# Reading the interface between a minibinder and SdhE

The binder covers a largely helical surface of the FAD assembly factor SdhE from Vibrio vulnificus. Hydrophobic side chains make up much of this patch, with a glutamate among them and a histidine on a neighboring loop.

Target sequence: MYTTEEKARIRWACRRGMLELDVVVMPFFEECFDKLSEQEQRDFVSLLECDDPDLFTWVMGHGRSENLGHASMVDKIVAHNLSKVR

Starting binder, 68 residues: ESLEEQYWRAFRREKRRYRRAKRNPGRAGGREIRRARNNALFFLALLAPRAAGNPELARAVRRQRREL

This is the structural model for those sequences.
Amino acid sequence: MYTTEEKARIRWACRRGMLELDVVVMPFFEECFDKLSEQEQRDFVSLLECDDPDLFTWVMGHGRSENLGHASMVDKIVAHNLSKVR
Amino acid sequence: ESLEEQYWRAFRREKRRYRRAKRNPGRAGGREIRRARNNALFFLALLAPRAAGNPELARAVRRQRREL
Repeated sequence: MYTTEEKARIRWACRRGMLELDVVVMPFFEECFDKLSEQEQRDFVSLLECDDPDLFTWVMGHGRSENLGHASMVDKIVAHNLSKVR
Repeated sequence: ESLEEQYWRAFRREKRRYRRAKRNPGRAGGREIRRARNNALFFLALLAPRAAGNPELARAVRRQRREL
């Protein structure tokens, strides 16, 4: 489990400064992170350590990470954003 | 700024990249053109469900999709 201070650092890491990533990653963190399992939270934090070009490529569907935890987490992020209908 | 407005801003950025890449393709242009087009389509896909019950938005999304 992450402390309040640790989550604040994670929130800062979510803000990539690239509009296309920020509008996908930030809502997922704010809305879903606390509901993830411990392993899923670790996978999300680890995913944020990847470079923006890789993250963008994966989120946009132009490639897939060889790291299964990262690939699964990208799927969750994308699914969440597409489910925000209404 | 609403999420809808952010999606439109993201879409317009990717469409602009798409248009620039098509106009001046260069050596790497083909891949860049395809990726920018698909990126723009992704943000339209995020907008499309929000168009239910909003005919003006629905028309705008359909028009933009046809232009890609």

The binder's first helix lies along target L19, E20 and V23, while its second reaches across target M60 and H62 to N81 and L82. All structures and binding effects described here are computed, not measured. Each variant makes one edit to the reference, the best design so far, which is initially the starting binder.

## Helix 1 along target L19, E20 and V23

R13Y is predicted to impair binding. In the reference, binder R13 rests against target L19 and forms a salt bridge with E20, whereas the variant cannot be placed reliably on the target. Tyrosine carries no positive charge, so losing the ion pair is a likely cause.

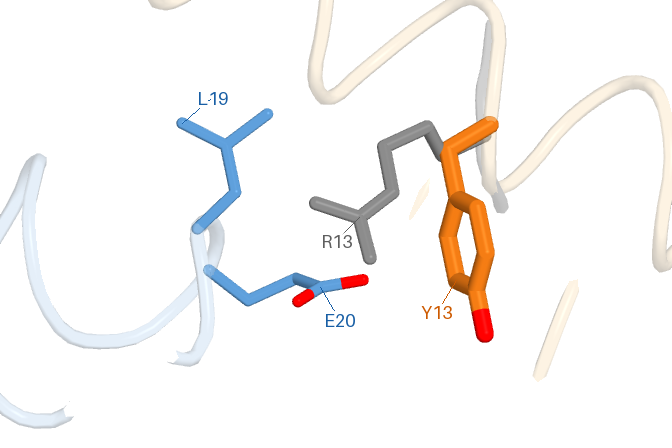
R13Y beside target L19 and E20, with the old side chain in gray, the new one in orange and target residues in blue. These views use one predicted model apiece and draw its polar contacts as dashes; the discussion ignores those that don't recur across predictions.

Y7L ranks better and becomes the reference. Leucine keeps the tyrosine's contact with target V23, and elsewhere binder L3 now meets target V23 and binder Q6 reaches target L19. A smaller aliphatic side chain may let this end of the helix settle more snugly.

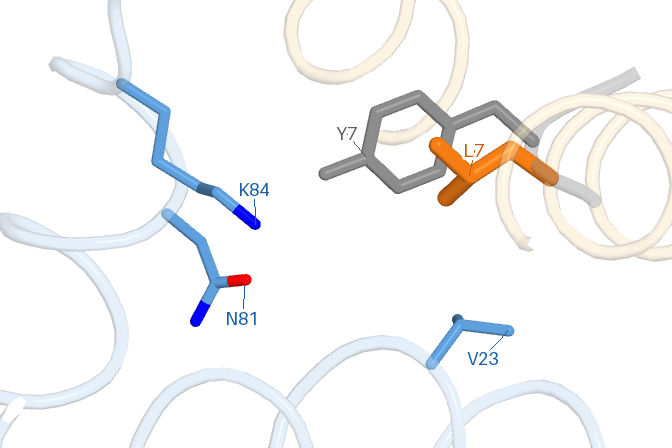
Y7L with target V23, N81 and K84.

With R9H, the ranking is essentially unchanged, and the reference keeps its arginine. That arginine lies against target L19, which histidine only grazes. This particular contact therefore seems to contribute little.

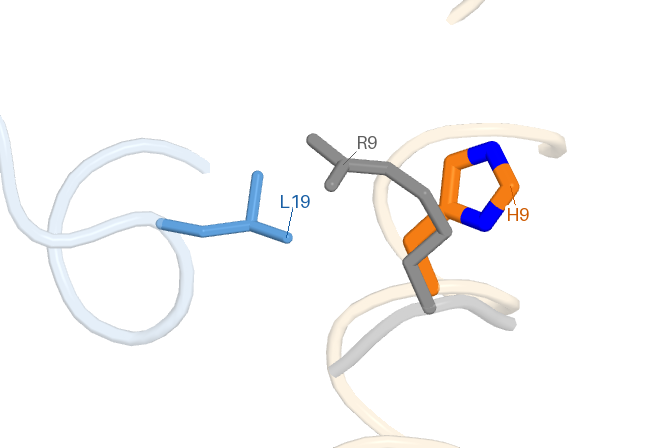
R9H next to target L19.

## Around target V23, M60 and H62

F43T is predicted to destabilize the complex severely. Binder F43, on helix 2, spans target E20, V23 and M60, but with threonine no dependable binding mode emerges. A short, partly polar side chain probably cannot fill the space that the ring occupies.

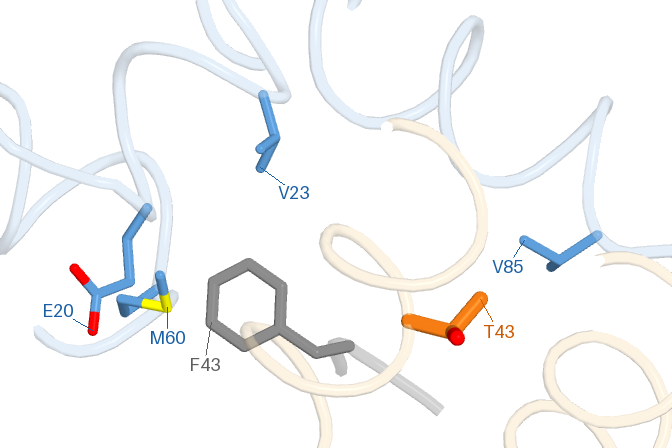
F43T with target E20, V23, M60 and V85.

R35M ranks far worse. Binder R35, earlier in helix 2, leans on the target's loop residue H62, and the variant's placement is uncertain. Methionine is also long and flexible, which suggests that the charged guanidinium group matters, although the contact alone does not show why.

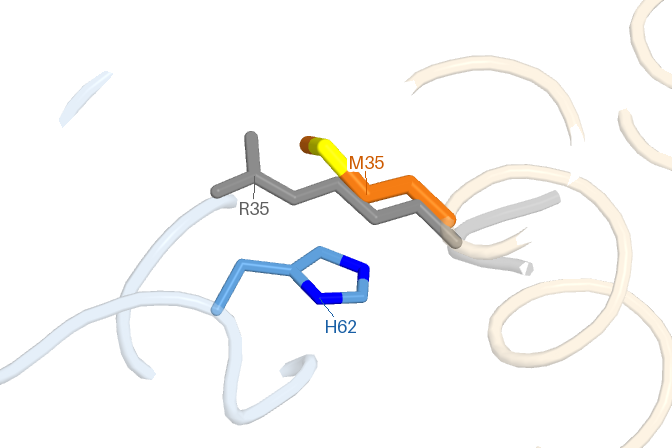
R35M beside target H62.

On helix 1, Q6E is predicted to impair binding greatly. Binder Q6 sits against target L19 and V23, and the glutamate variant has no trustworthy pose. Since the two side chains are nearly the same shape, the likely problem is a negative charge beside hydrophobic residues and near target E20.

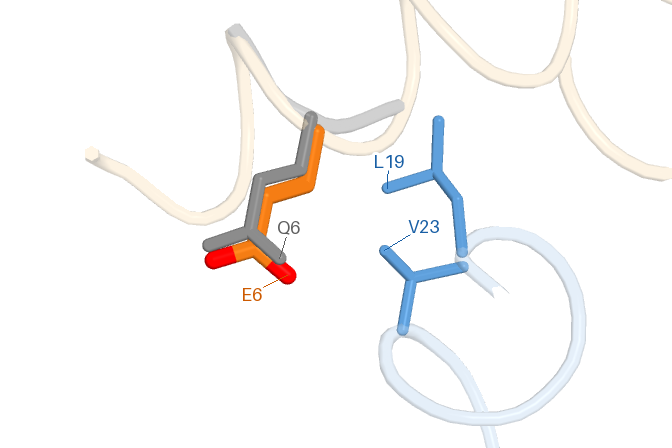
Q6E overlaid on the reference pose, with target L19 and V23.

## The helices at target L82, E20 and L19

L46N ranks far below the reference. Binder L46, on helix 2, nestles against target N81 and L82, while the variant's contacts are unresolved. Asparagine is close to leucine in size, but its amide is costly to remove from water and presumably suits this site poorly.

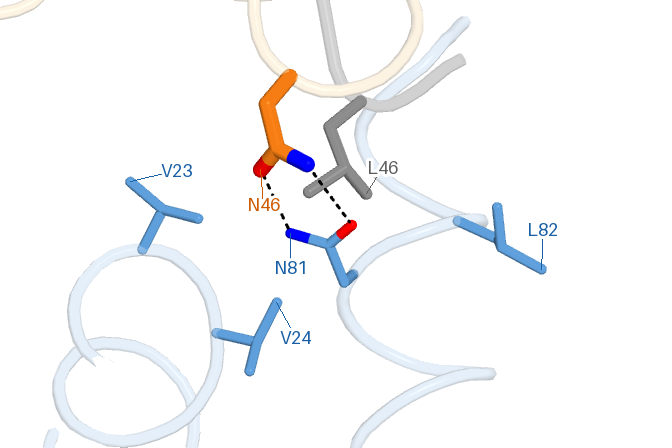
L46N among target V23, V24, N81 and L82.

E14H is predicted to stabilize the complex substantially, and it joins Y7L in the reference. Binder E14, on helix 1, holds a negative charge close to target E20. Histidine instead hydrogen-bonds to that glutamate and lies against both it and target F56. Replacing repulsion with attraction plausibly explains the gain, which comes even though binder F42 loses contact with target L82.

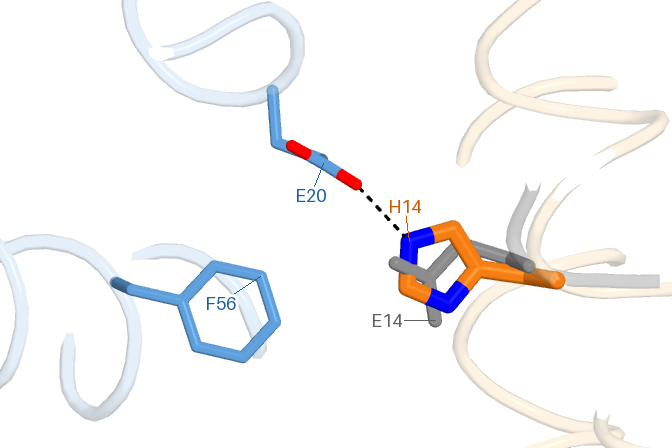
E14H with target E20 and F56.

Q6V ranks far worse than this new reference. Glutamine's contacts with target L19 and V23 give way to an uncertain arrangement. Valine is uncharged, so charge cannot be the only concern at binder position 6. Its short, beta-branched side chain may lack the reach, and it is generally less favorable in a helix.

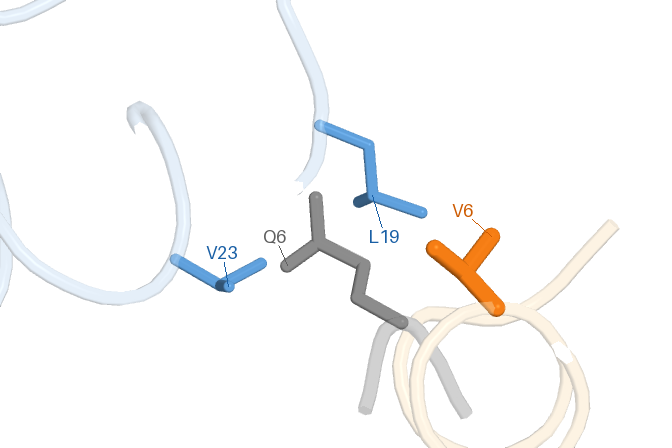
Q6V beside target L19 and V23.

## The hydrophobic center and its rim

F42M is predicted to impair binding sharply. From helix 2, binder F42 contacts target V24, V59 and M60, but the methionine variant cannot be positioned with confidence. Both residues are hydrophobic, so the site appears to favor the breadth and rigidity of a ring.

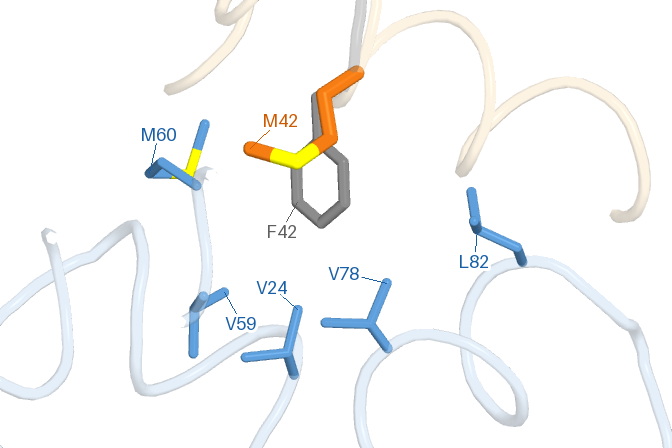
F42M superimposed on the reference pose, with target V24, V59, M60, V78 and L82.

L7A ranks worse. Alanine hardly reaches target V23, which leucine contacts well, and binder F42 trades target V59 for L82. Taken with the earlier tyrosine, this suggests a preferred size at binder position 7: enough side chain to meet the valine, without aromatic bulk.

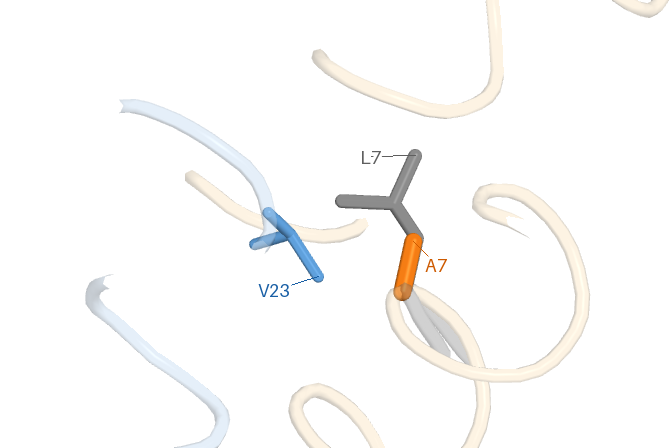
L7A next to target V23.

For P49Y, the prediction is a much less stable complex. Binder P49, near the end of helix 2, touches target K84 in the reference, and the variant has no well-defined placement. Tyrosine may be too large here, or proline may set a local backbone shape that the interface needs.

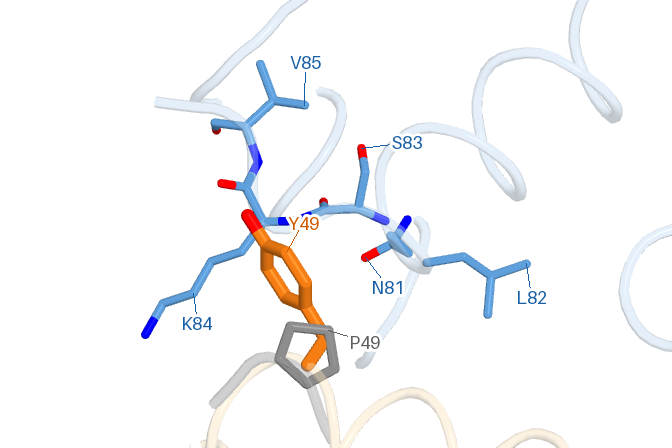
P49Y overlaid on the reference pose, with target N81, L82, S83, K84 and V85.

Q6F ranks far worse. Whether the ring could take over glutamine's contacts with target L19 and V23 is unclear, because the modelled pose is unreliable. Charged, small branched and aromatic replacements all fare badly at this binder position, pointing to glutamine's combination of reach, flexibility and neutral polarity.

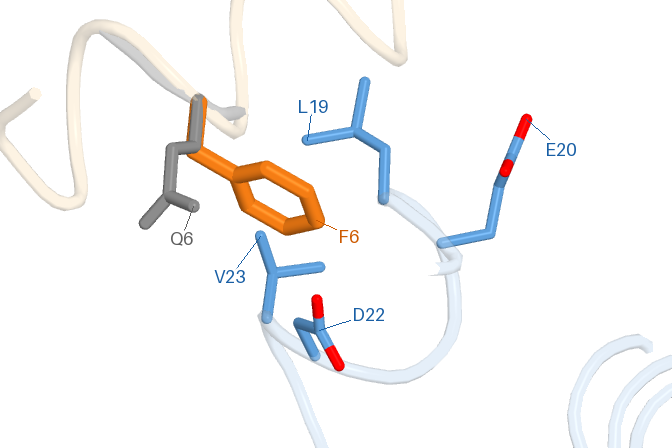
Q6F laid onto the reference pose, with target L19, E20, D22 and V23.

F43V is predicted to destabilize the complex markedly. The reference's ring meets target E20, V23 and M60, whereas the valine variant finds no convincing fit. Valine resembles threonine in shape but is wholly nonpolar, so lost volume explains the results at binder position 43 better than polarity does.

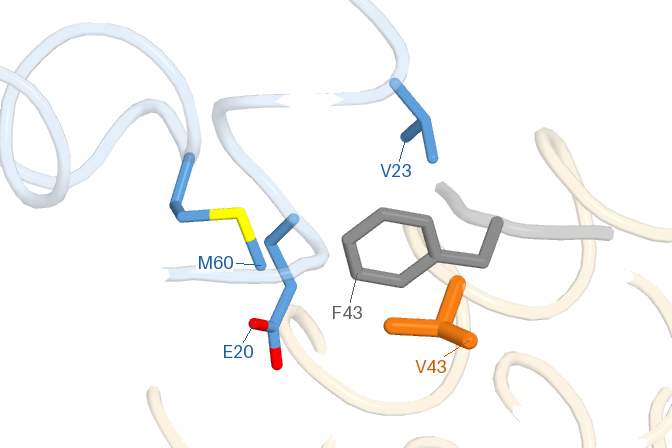
F43V among target E20, V23 and M60.

A45I ranks below the reference. Binder A45, on helix 2, only brushes target L82, and isoleucine makes similarly glancing contact with target L82 and V85. The extra bulk adds little packing, but the contacts do not explain the decline.

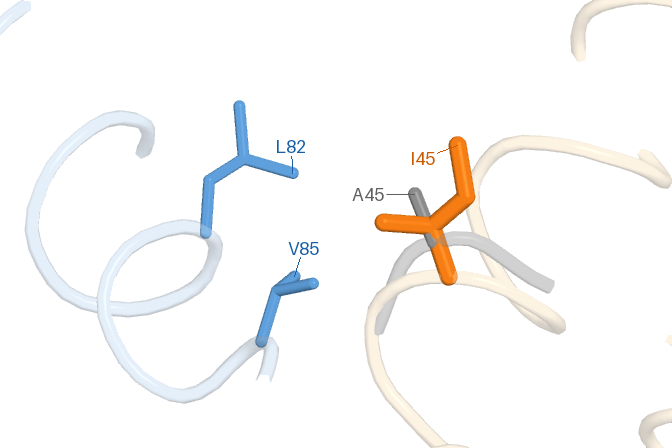
A45I beside target L82 and V85.

## Helix 2 at target M60 and H62

N39L is predicted to impair binding severely. Binder N39 rests on target M60 and hydrogen-bonds to H62, and with leucine the binder's position becomes uncertain. Leucine has a similar size but no polar group, so the missing hydrogen bond is a reasonable explanation.

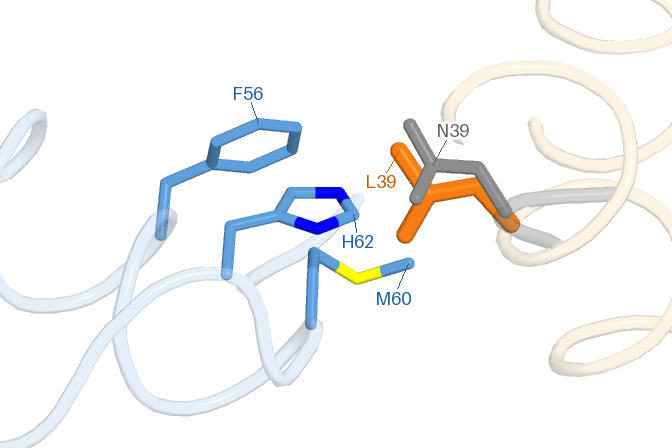
N39L superimposed on the reference pose, with target F56, M60 and H62.

N39D ranks far better and is carried into the reference. Aspartate preserves the contact with target M60 and the hydrogen bond to H62, for which a carboxylate may be a stronger acceptor. Contacts also change farther along the helix: binder F42 exchanges target V24 for V78, binder L46 picks up target V24, and binder R50 forms a salt bridge with target E31. The gain may owe something to this wider adjustment as well as to the local chemistry.

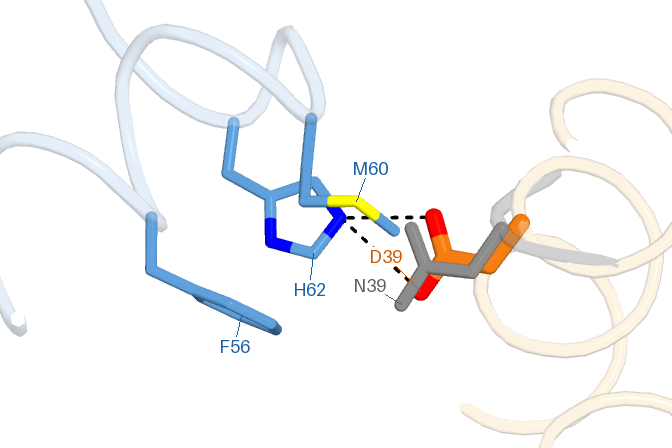
N39D with target F56, M60 and H62.

## The whole interface

The best design carries Y7L, E14H and N39D. It ranks far better than the starting binder, and its interface is predicted with confidence.

Final binder: ESLEEQLWRAFRRHKRRYRRAKRNPGRAGGREIRRARNDALFFLALLAPRAAGNPELARAVRRQRREL

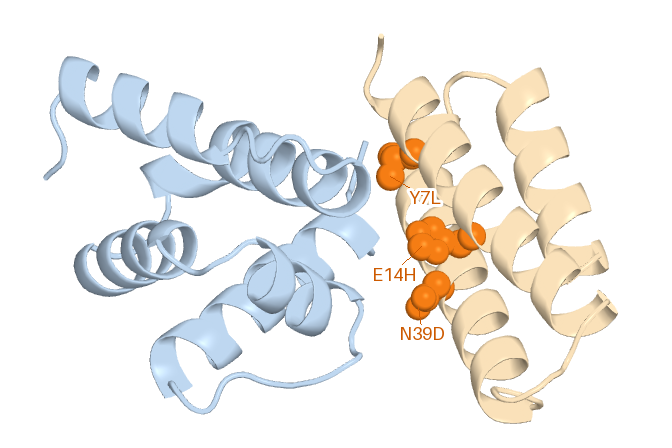
The final complex, with the target in pale blue, the binder in pale orange and the side chains changed by Y7L, E14H and N39D as orange spheres.

On binder helix 1, the predictions favor side chains that complement target E20: arginine at position 13 for a salt bridge, and histidine rather than glutamate at 14 for a hydrogen bond. Beside target L19 and V23, they favor glutamine at binder position 6 and a medium-sized aliphatic residue, leucine, at 7. Binder position 9 accepts arginine or histidine.

On binder helix 2, they favor aromatic rings at 42 and 43 around target M60, supported by a hydrophobic leucine at binder position 46. Target H62 is best served by a hydrogen-bonding residue at binder position 39, preferably aspartate, with arginine at 35. At the rim, compact binder A45 and P49 outrank their bulkier replacements, and binder R50 pairs with target E31, though no variant tests that pair directly.

The predictions argue against shrinking or softening the central rings, putting a polar amide at binder position 46, and swapping the polar partners of target E20 and H62 for more hydrophobic residues. Charge has to be judged site by site: a carboxylate is disfavored at binder positions 6 and 14, yet favored at 39, where the target offers it a histidine.